The starting design was a 112-residue nanobody (VHH) directed at a haloacid dehalogenase from Rathayibacter. It sat against a largely helical face of the enzyme, using all three CDRs and part of its framework. Structures and outcomes throughout come from computational prediction, and none was measured in a laboratory.

Target sequence: MITTKLVIFDLDGTIIRNSTAAQAISLAAGTLPEVQLLEAEYHAGHIDSLQFSLRALELWGPDHLTYFSDAWASAPKIDDLDAAISGLRSLGIVTCLLTMAPEEFARLVGNFDHIHGSQYGTKILNPEDKPRIAAQIQAAIGADDDDVVALGDSASDAPLFTKYTRTIAVNATQDLLVLARHPYSGSSVMDALALEVDLPHNQGHRAA

Starting nanobody sequence: EVQLVESGGGLVQAGGSLRLSCVASGIINDDSQLAWYRQPPGNERDWVATIKRSRTFYADSVKGRFTVSRDNAKNTLYLQMNSLEPEDTATYYCWDHDYRIWGQGTLVTVSS

Folding the sequences together gives this model.
Amino acid sequence: MITTKLVIFDLDGTIIRNSTAAQAISLAAGTLPEVQLLEAEYHAGHIDSLQFSLRALELWGPDHLTYFSDAWASAPKIDDLDAAISGLRSLGIVTCLLTMAPEEFARLVGNFDHIHGSQYGTKILNPEDKPRIAAQIQAAIGADDDDVVALGDSASDAPLFTKYTRTIAVNATQDLLVLARHPYSGSSVMDALALEVDLPHNQGHRAA
Amino acid sequence: EVQLVESGGGLVQAGGSLRLSCVASGIINDDSQLAWYRQPPGNERDWVATIKRSRTFYADSVKGRFTVSRDNAKNTLYLQMNSLEPEDTATYYCWDHDYRIWGQGTLVTVSS
Repeated sequence: MITTKLVIFDLDGTIIRNSTAAQAISLAAGTLPEVQLLEAEYHAGHIDSLQFSLRALELWGPDHLTYFSDAWASAPKIDDLDAAISGLRSLGIVTCLLTMAPEEFARLVGNFDHIHGSQYGTKILNPEDKPRIAAQIQAAIGADDDDVVALGDSASDAPLFTKYTRTIAVNATQDLLVLARHPYSGSSVMDALALEVDLPHNQGHRAA
Repeated sequence: EVQLVESGGGLVQAGGSLRLSCVASGIINDDSQLAWYRQPPGNERDWVATIKRSRTFYADSVKGRFTVSRDNAKNTLYLQMNSLEPEDTATYYCWDHDYRIWGQGTLVTVSS
């Protein structure tokens, strides 16, 4: 008697394939090599996420929001996201995007019921914030932990994969694969979700 | 039913160290997914660290100061806490992901 009431998506490395929102924005801004160095410093523990966000804003400049639409349009994306969101909604399943990426960028990604991202330069959504936010949504809709499915790709999703058991590691790093119930390697988020959720298989039949 | 019992909490001055233990009544092994959380007074329970097999994961606020480890022979999960700060004051809980059970908690108070 397993129901699904909430699906939690990650953005960087999950919906955006082999890349991040910061990299997509930086490509549009002409600052990709500099942001890649900043990401390496963050990964190495030399700067924290707030410091990363401040330096990224310096690189992108005061009009950085003007890059977001083009950055999203050109970002390499997992297939079938819009169909997955629509299919989940048709089943009454709440959808949530939780990301460290800028929230204004996250709002471009899809028609999720809940979108939570970082306020660059001021208030970062850190990995440990993800299960706290998820629990608030879960409580608001009357869901148990077993009603929640979480998708992610990397160590930043470890806190979600610590809280929830119905977990899908999408094209994931080795670290996250250790924690996940399901590995998934592929190009379609619908196929990934099918490991835990029966979605209507009625997305467009025309060749993409 | 599997139970988890935390111990090792107490009062410590800033800069000090404590080692927390969580003893499981059931078997833990390398495939067990175990974690530490903490709940500051009047606040929500926050994730601290996770361990499974040889992999460990830490909240940014504790990286470099805290170390999670496990002794399977003793069915015990540990949290070594160094360079403690007043912001580390909380009730610390262990979590067994596989059985979805909490311990009762052990209080850590870090004075300035």

Residues are numbered sequentially along each chain, without an antibody numbering scheme. The nanobody's Y37, W47, T50, W95 and H97 gathered around target T162. In CDR2, K52, R55 and F57 covered the target helix carrying D175, V178 and L179, and Q33 of CDR1 also reached L179. Toward the edges, nanobody E44 met target R132 and Q136, and nanobody R100 formed a salt bridge with target D146. Each step mutated the current lead, initially this design, and was compared with it.

The first step, K52Y in CDR2, sharply reduced predicted binding. The lysine had lain along target V178 and L179 and donated a hydrogen bond to the backbone of V178. Tyrosine touched both residues but made no such bond, which suggested that nonpolar contact could not replace the amine on its long, flexible chain.

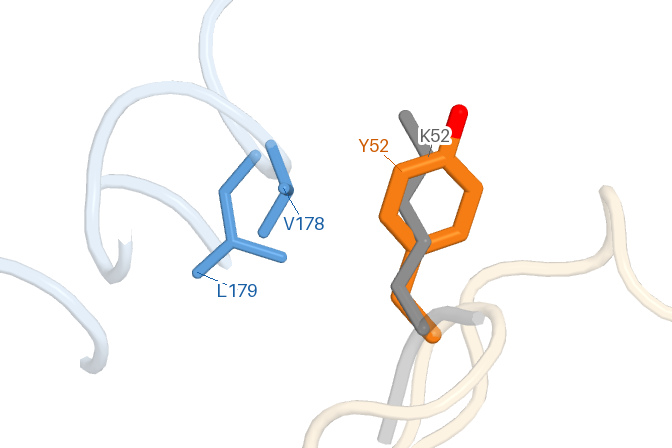
K52Y beside target V178 and L179, with the old side chain in gray, the new one in orange and target residues in blue. Dashes in these pictures mark polar contacts in a single prediction; a bond that most other predictions lack is treated as absent in the text.

With F57D, also in CDR2, the design was far less likely to bind, by the model. The phenylalanine had covered target A155, A158, D175 and L179, a mostly nonpolar patch spanning two helices. The variant could not be placed reliably, so its contacts were unknown, but a small acid would plausibly leave that patch uncovered and repel D175.

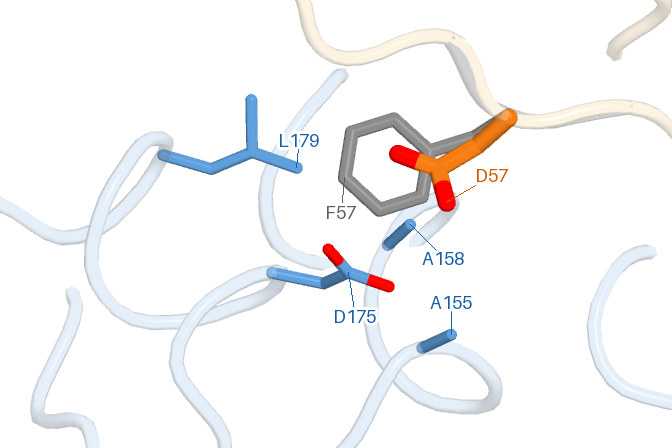
F57D laid onto the earlier design's pose, with target A155, A158, D175 and L179.

Q33L in CDR1 increased predicted affinity. Glutamine had touched target L179 and hydrogen-bonded to the backbone of F161. Leucine gave up that bond, stayed against L179 and added contact with T162. A snug nonpolar fit between those side chains appeared to be worth more than the polar link. The mutation was carried forward into the current lead.

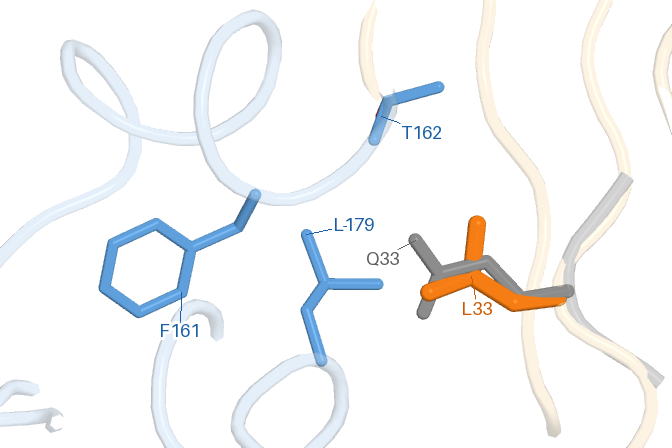
Q33L with target F161, T162 and L179.

The next step, F57K, made the modelled interaction much weaker. As with aspartate, no dependable pose emerged to replace the one in which the ring covered the target's alanines and L179. Lysine could in principle pair with target D175, yet both signs of charge had now fared badly, pointing to a need for nonpolar cover.

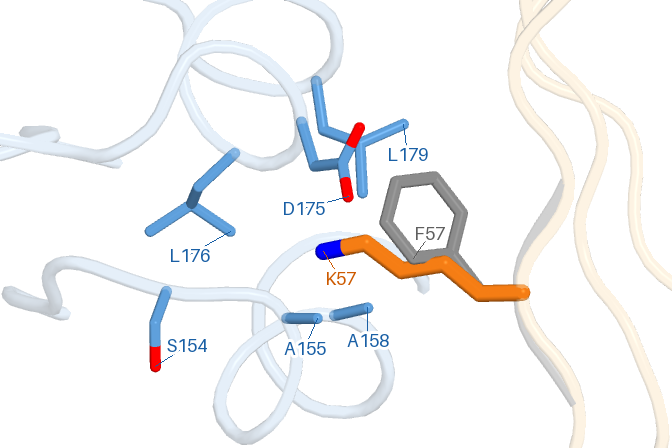
F57K laid onto the earlier design's pose, with target S154, A155, A158, D175, L176 and L179.

Predicted affinity fell steeply with W95K in CDR3. Tryptophan had donated a hydrogen bond to the backbone of target T162, and lysine did the same. Elsewhere, nanobody E44 left target R132 and H97 lost its bond to the F161 backbone, while the backbone of nanobody D60 gained one to target E128. The contacts did not clearly explain so large a drop, although the ring may have supported neighboring nanobody side chains.

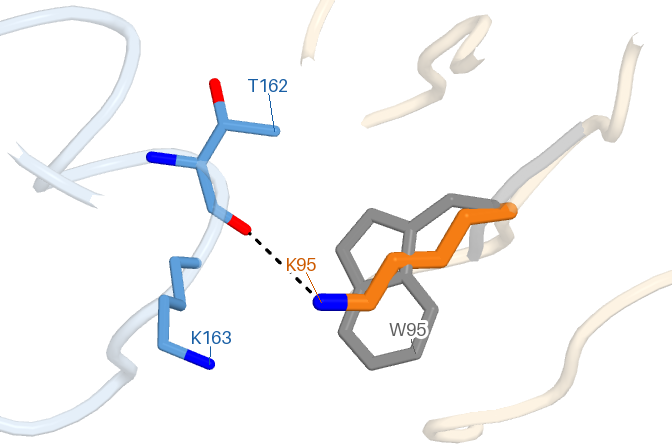
W95K with target T162 and K163.

T50A in CDR2 reduced predicted binding. The threonine hydroxyl had hydrogen-bonded to target T162, which alanine only grazed. Nanobody W47 picked up a bond to T162 and H97 gained contact with target Y164, but L33 drew away from T162 and R53 from target V178. The small polar side chain probably helped to seat this central region.

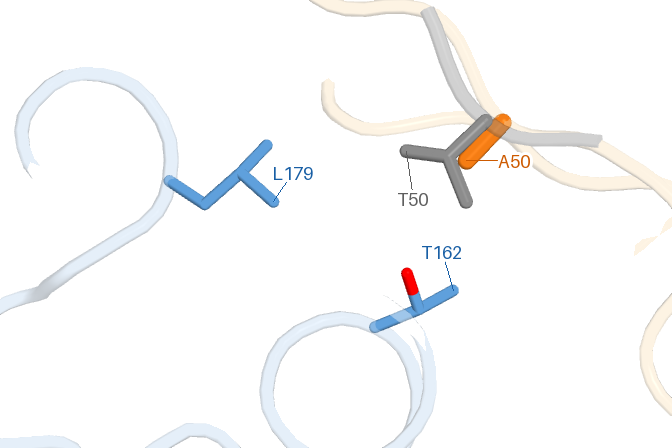
T50A with target T162 and L179.

The modelled interaction became far weaker with K52I. Isoleucine kept the lysine's contact with target V178 but lost both L179 and the hydrogen bond to the V178 backbone. That bond had also been missing with tyrosine, strengthening the inference that it mattered.

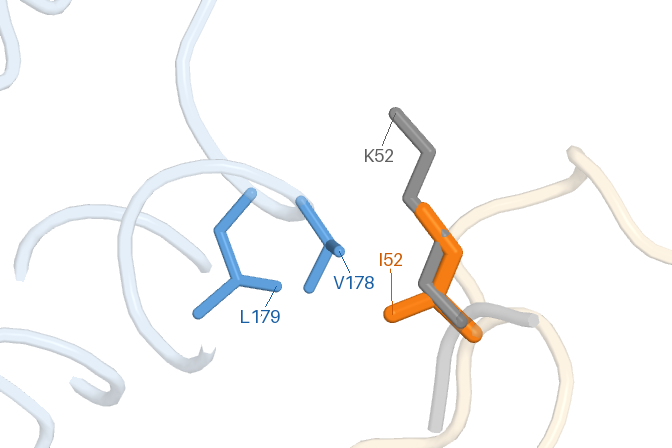
K52I with target V178 and L179.

L33I left the design less likely to bind, by the model. Leucine had touched both target T162 and L179, whereas isoleucine reached only L179, and nanobody R53 also lost target V178. The two isomers are similarly hydrophobic, so shape was the likely difference, with isoleucine branching closer to the backbone.

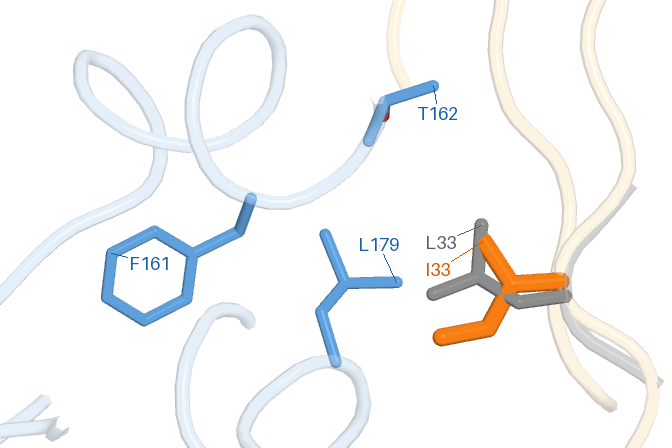
L33I with target F161, T162 and L179.

A35E, at the end of CDR1, greatly decreased predicted affinity. The alanine had only brushed target T162, and the glutamate variant had no trustworthy pose. There was probably little room for a larger, charged group among the nanobody side chains surrounding T162. A residue with little target contact was not necessarily free to change.

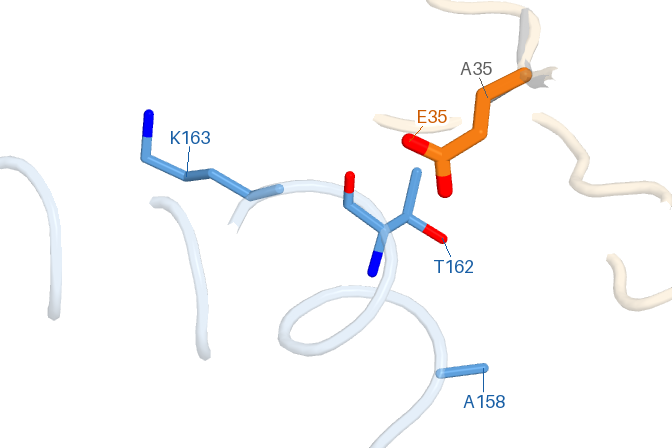
A35E laid onto the earlier design's pose, with target A158, T162 and K163.

After R53L in CDR2, predicted binding was essentially unchanged. Arginine and leucine each rested against target V178, so the positive charge seemed to add little there. The current lead kept its arginine.

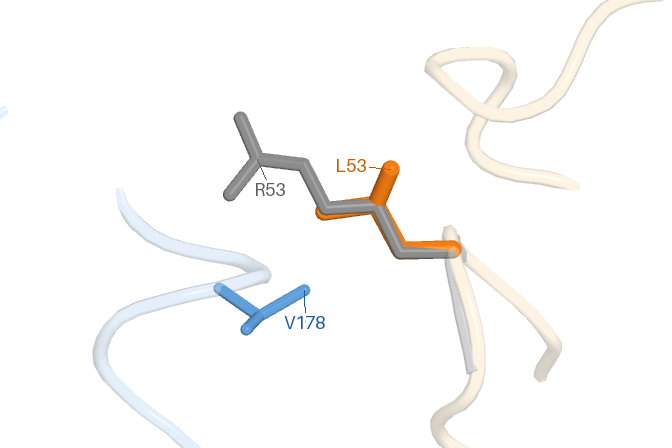
R53L with target V178.

H97Q in CDR3 left predicted affinity about where it was. Histidine had hydrogen-bonded to the backbones of target F161 and Y164 and touched T162 and T165. Glutamine preserved those bonds and the T165 contact, and met T162 through a backbone hydrogen bond instead. Either polar side chain apparently suited this stretch of exposed backbone, and histidine stayed.

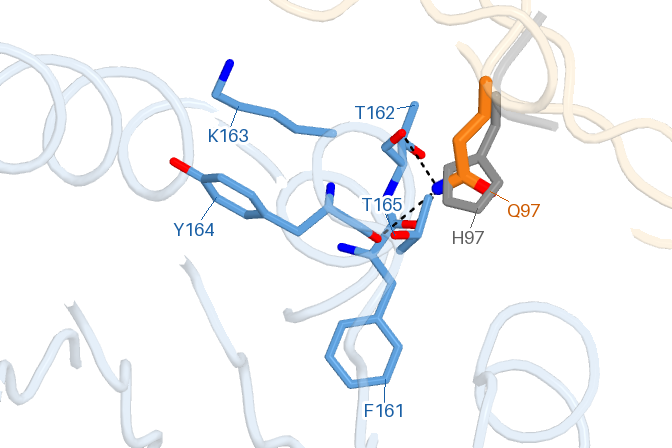
H97Q with target F161, T162, K163, Y164 and T165.

F57M weakened the modelled interaction. Methionine held on to target D175 and L179 but lost the phenylalanine's contacts with A155 and A158. It was tolerated better than the charged replacements, yet its slender chain seemed unable to span both helices as the ring had.

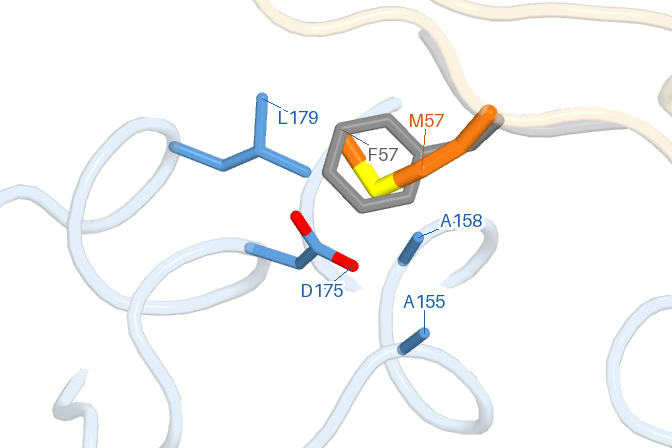
F57M with target A155, A158, D175 and L179.

With F57L, predicted binding was greatly reduced. Of the patch beneath the ring, leucine touched only target D175, and nanobody R55 no longer lay against that aspartate. Phenylalanine, methionine and leucine covered progressively less of the patch and ranked in that order, suggesting that reach and breadth counted alongside hydrophobicity.

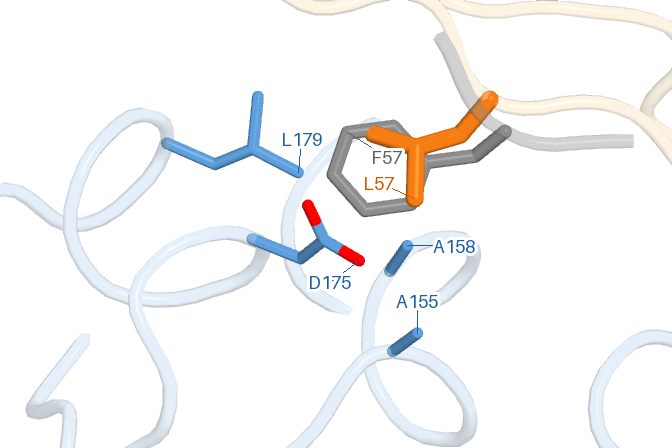
F57L with target A155, A158, D175 and L179.

W95D decreased predicted affinity. Aspartate lost the tryptophan's bond to the target T162 backbone and made no lasting target contact. Nanobody H97 traded its backbone bond with F161 for one with T162, R100 gained bonds to the backbones of target T162 and K163, and R53 left target V178. The new bonds may have softened the loss. Since lysine had kept the tryptophan's bond and fared worse, that bond alone could not account for the preference for tryptophan.

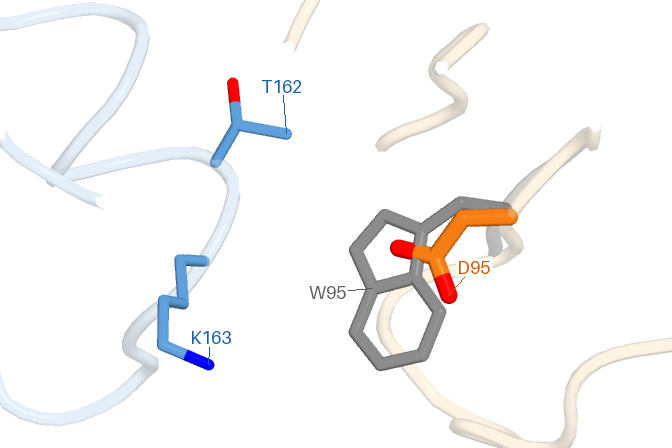
W95D with target T162 and K163.

R55V in CDR2 strengthened the modelled interaction. Arginine had formed a salt bridge with target D175 and touched Q174 and V178. Valine stayed against D175 and V178, without the salt bridge or the Q174 contact. Elsewhere, nanobody T50 reached target L179 and D60 gained a hydrogen bond to target Y42, while H97 lost its bond to the F161 backbone. An exposed salt bridge is often worth little, and the compact valine may have let the nanobody settle better. V55 joined L33 in the current lead.

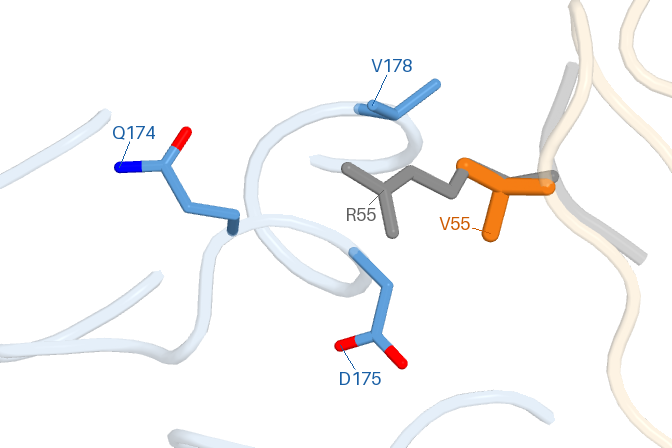
R55V with target Q174, D175 and V178.

K52T made the design much less likely to bind, by the model. Threonine scarcely reached target V178 and L179 and lacked the lysine's backbone hydrogen bond, and nanobody T50 lost L179 as well. A hydroxyl on so short a side chain was presumably too distant to stand in for the amine.

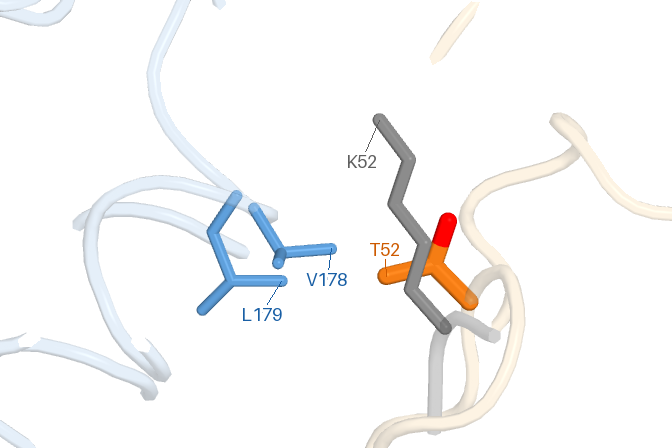
K52T with target V178 and L179.

Predicted binding held roughly steady with R53Y. Tyrosine made only glancing contact with target V178, where arginine had rested, and nanobody A59 lost contact with target E128. Together with the leucine result, this suggested a tolerant position on the rim of the interface. Arginine was again retained.

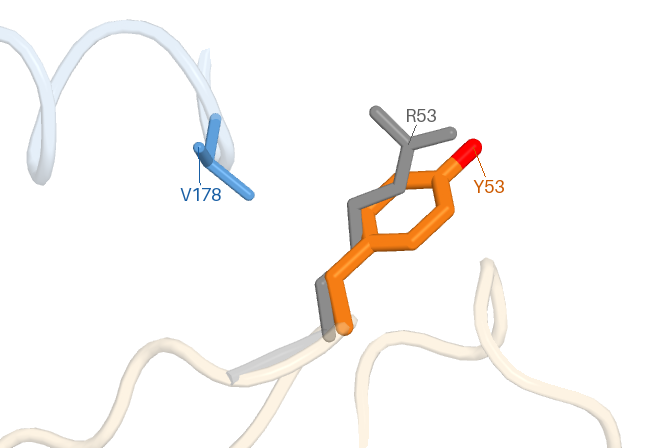
R53Y with target V178.

L33W lowered predicted affinity. Tryptophan kept the leucine's contacts with target T162 and L179 and added F161, while nanobody D60 gained contacts with target S49, N126 and E128. However, nanobody W47 and W95 lost their interactions with T162, and H97 left target T165. The bulky ring probably shifted the nanobody, gaining at the edge at the expense of the center.

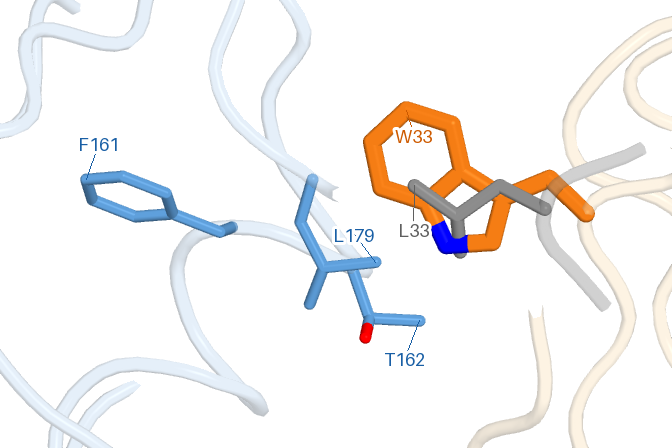
L33W with target F161, T162 and L179.

The best design overall was Q33L+R55V. Its predicted binding was greatly improved over the start, and its interface was modelled with confidence.

Final nanobody sequence: EVQLVESGGGLVQAGGSLRLSCVASGIINDDSLLAWYRQPPGNERDWVATIKRSVTFYADSVKGRFTVSRDNAKNTLYLQMNSLEPEDTATYYCWDHDYRIWGQGTLVTVSS

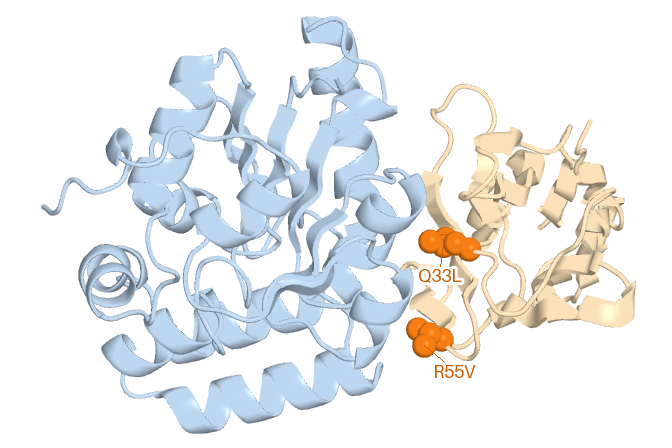
The whole final complex, with the target in pale blue, the nanobody in pale orange and the side chains of Q33L+R55V as orange spheres.

The predictions favored a binder that fitted closely around target T162 and the neighboring patch of A155, A158, D175, V178 and L179. On the nanobody, that called for a broad aromatic ring at 57 and a long hydrogen-bond donor at 52 reaching the V178 backbone, with phenylalanine and lysine beating every replacement tried. Around T162, the model preferred leucine at 33, the hydroxyl of T50, the large ring of W95 and a small residue at 35. Histidine or glutamine at 97 served the target backbone around Y164, compact valine outdid arginine at 55, and position 53 accepted varied side chains. The framework contacts of Y37 and W47, and the final salt bridges from nanobody D46 to target R132 and from R100 to target D145 and D146, were never tested by mutation. The changes to avoid, by these predictions, were charges at 35, 57 or 95, aliphatic substitutes for F57, loss of the hydrogen bond at 50 or 52, and a beta-branched or oversized side chain at 33.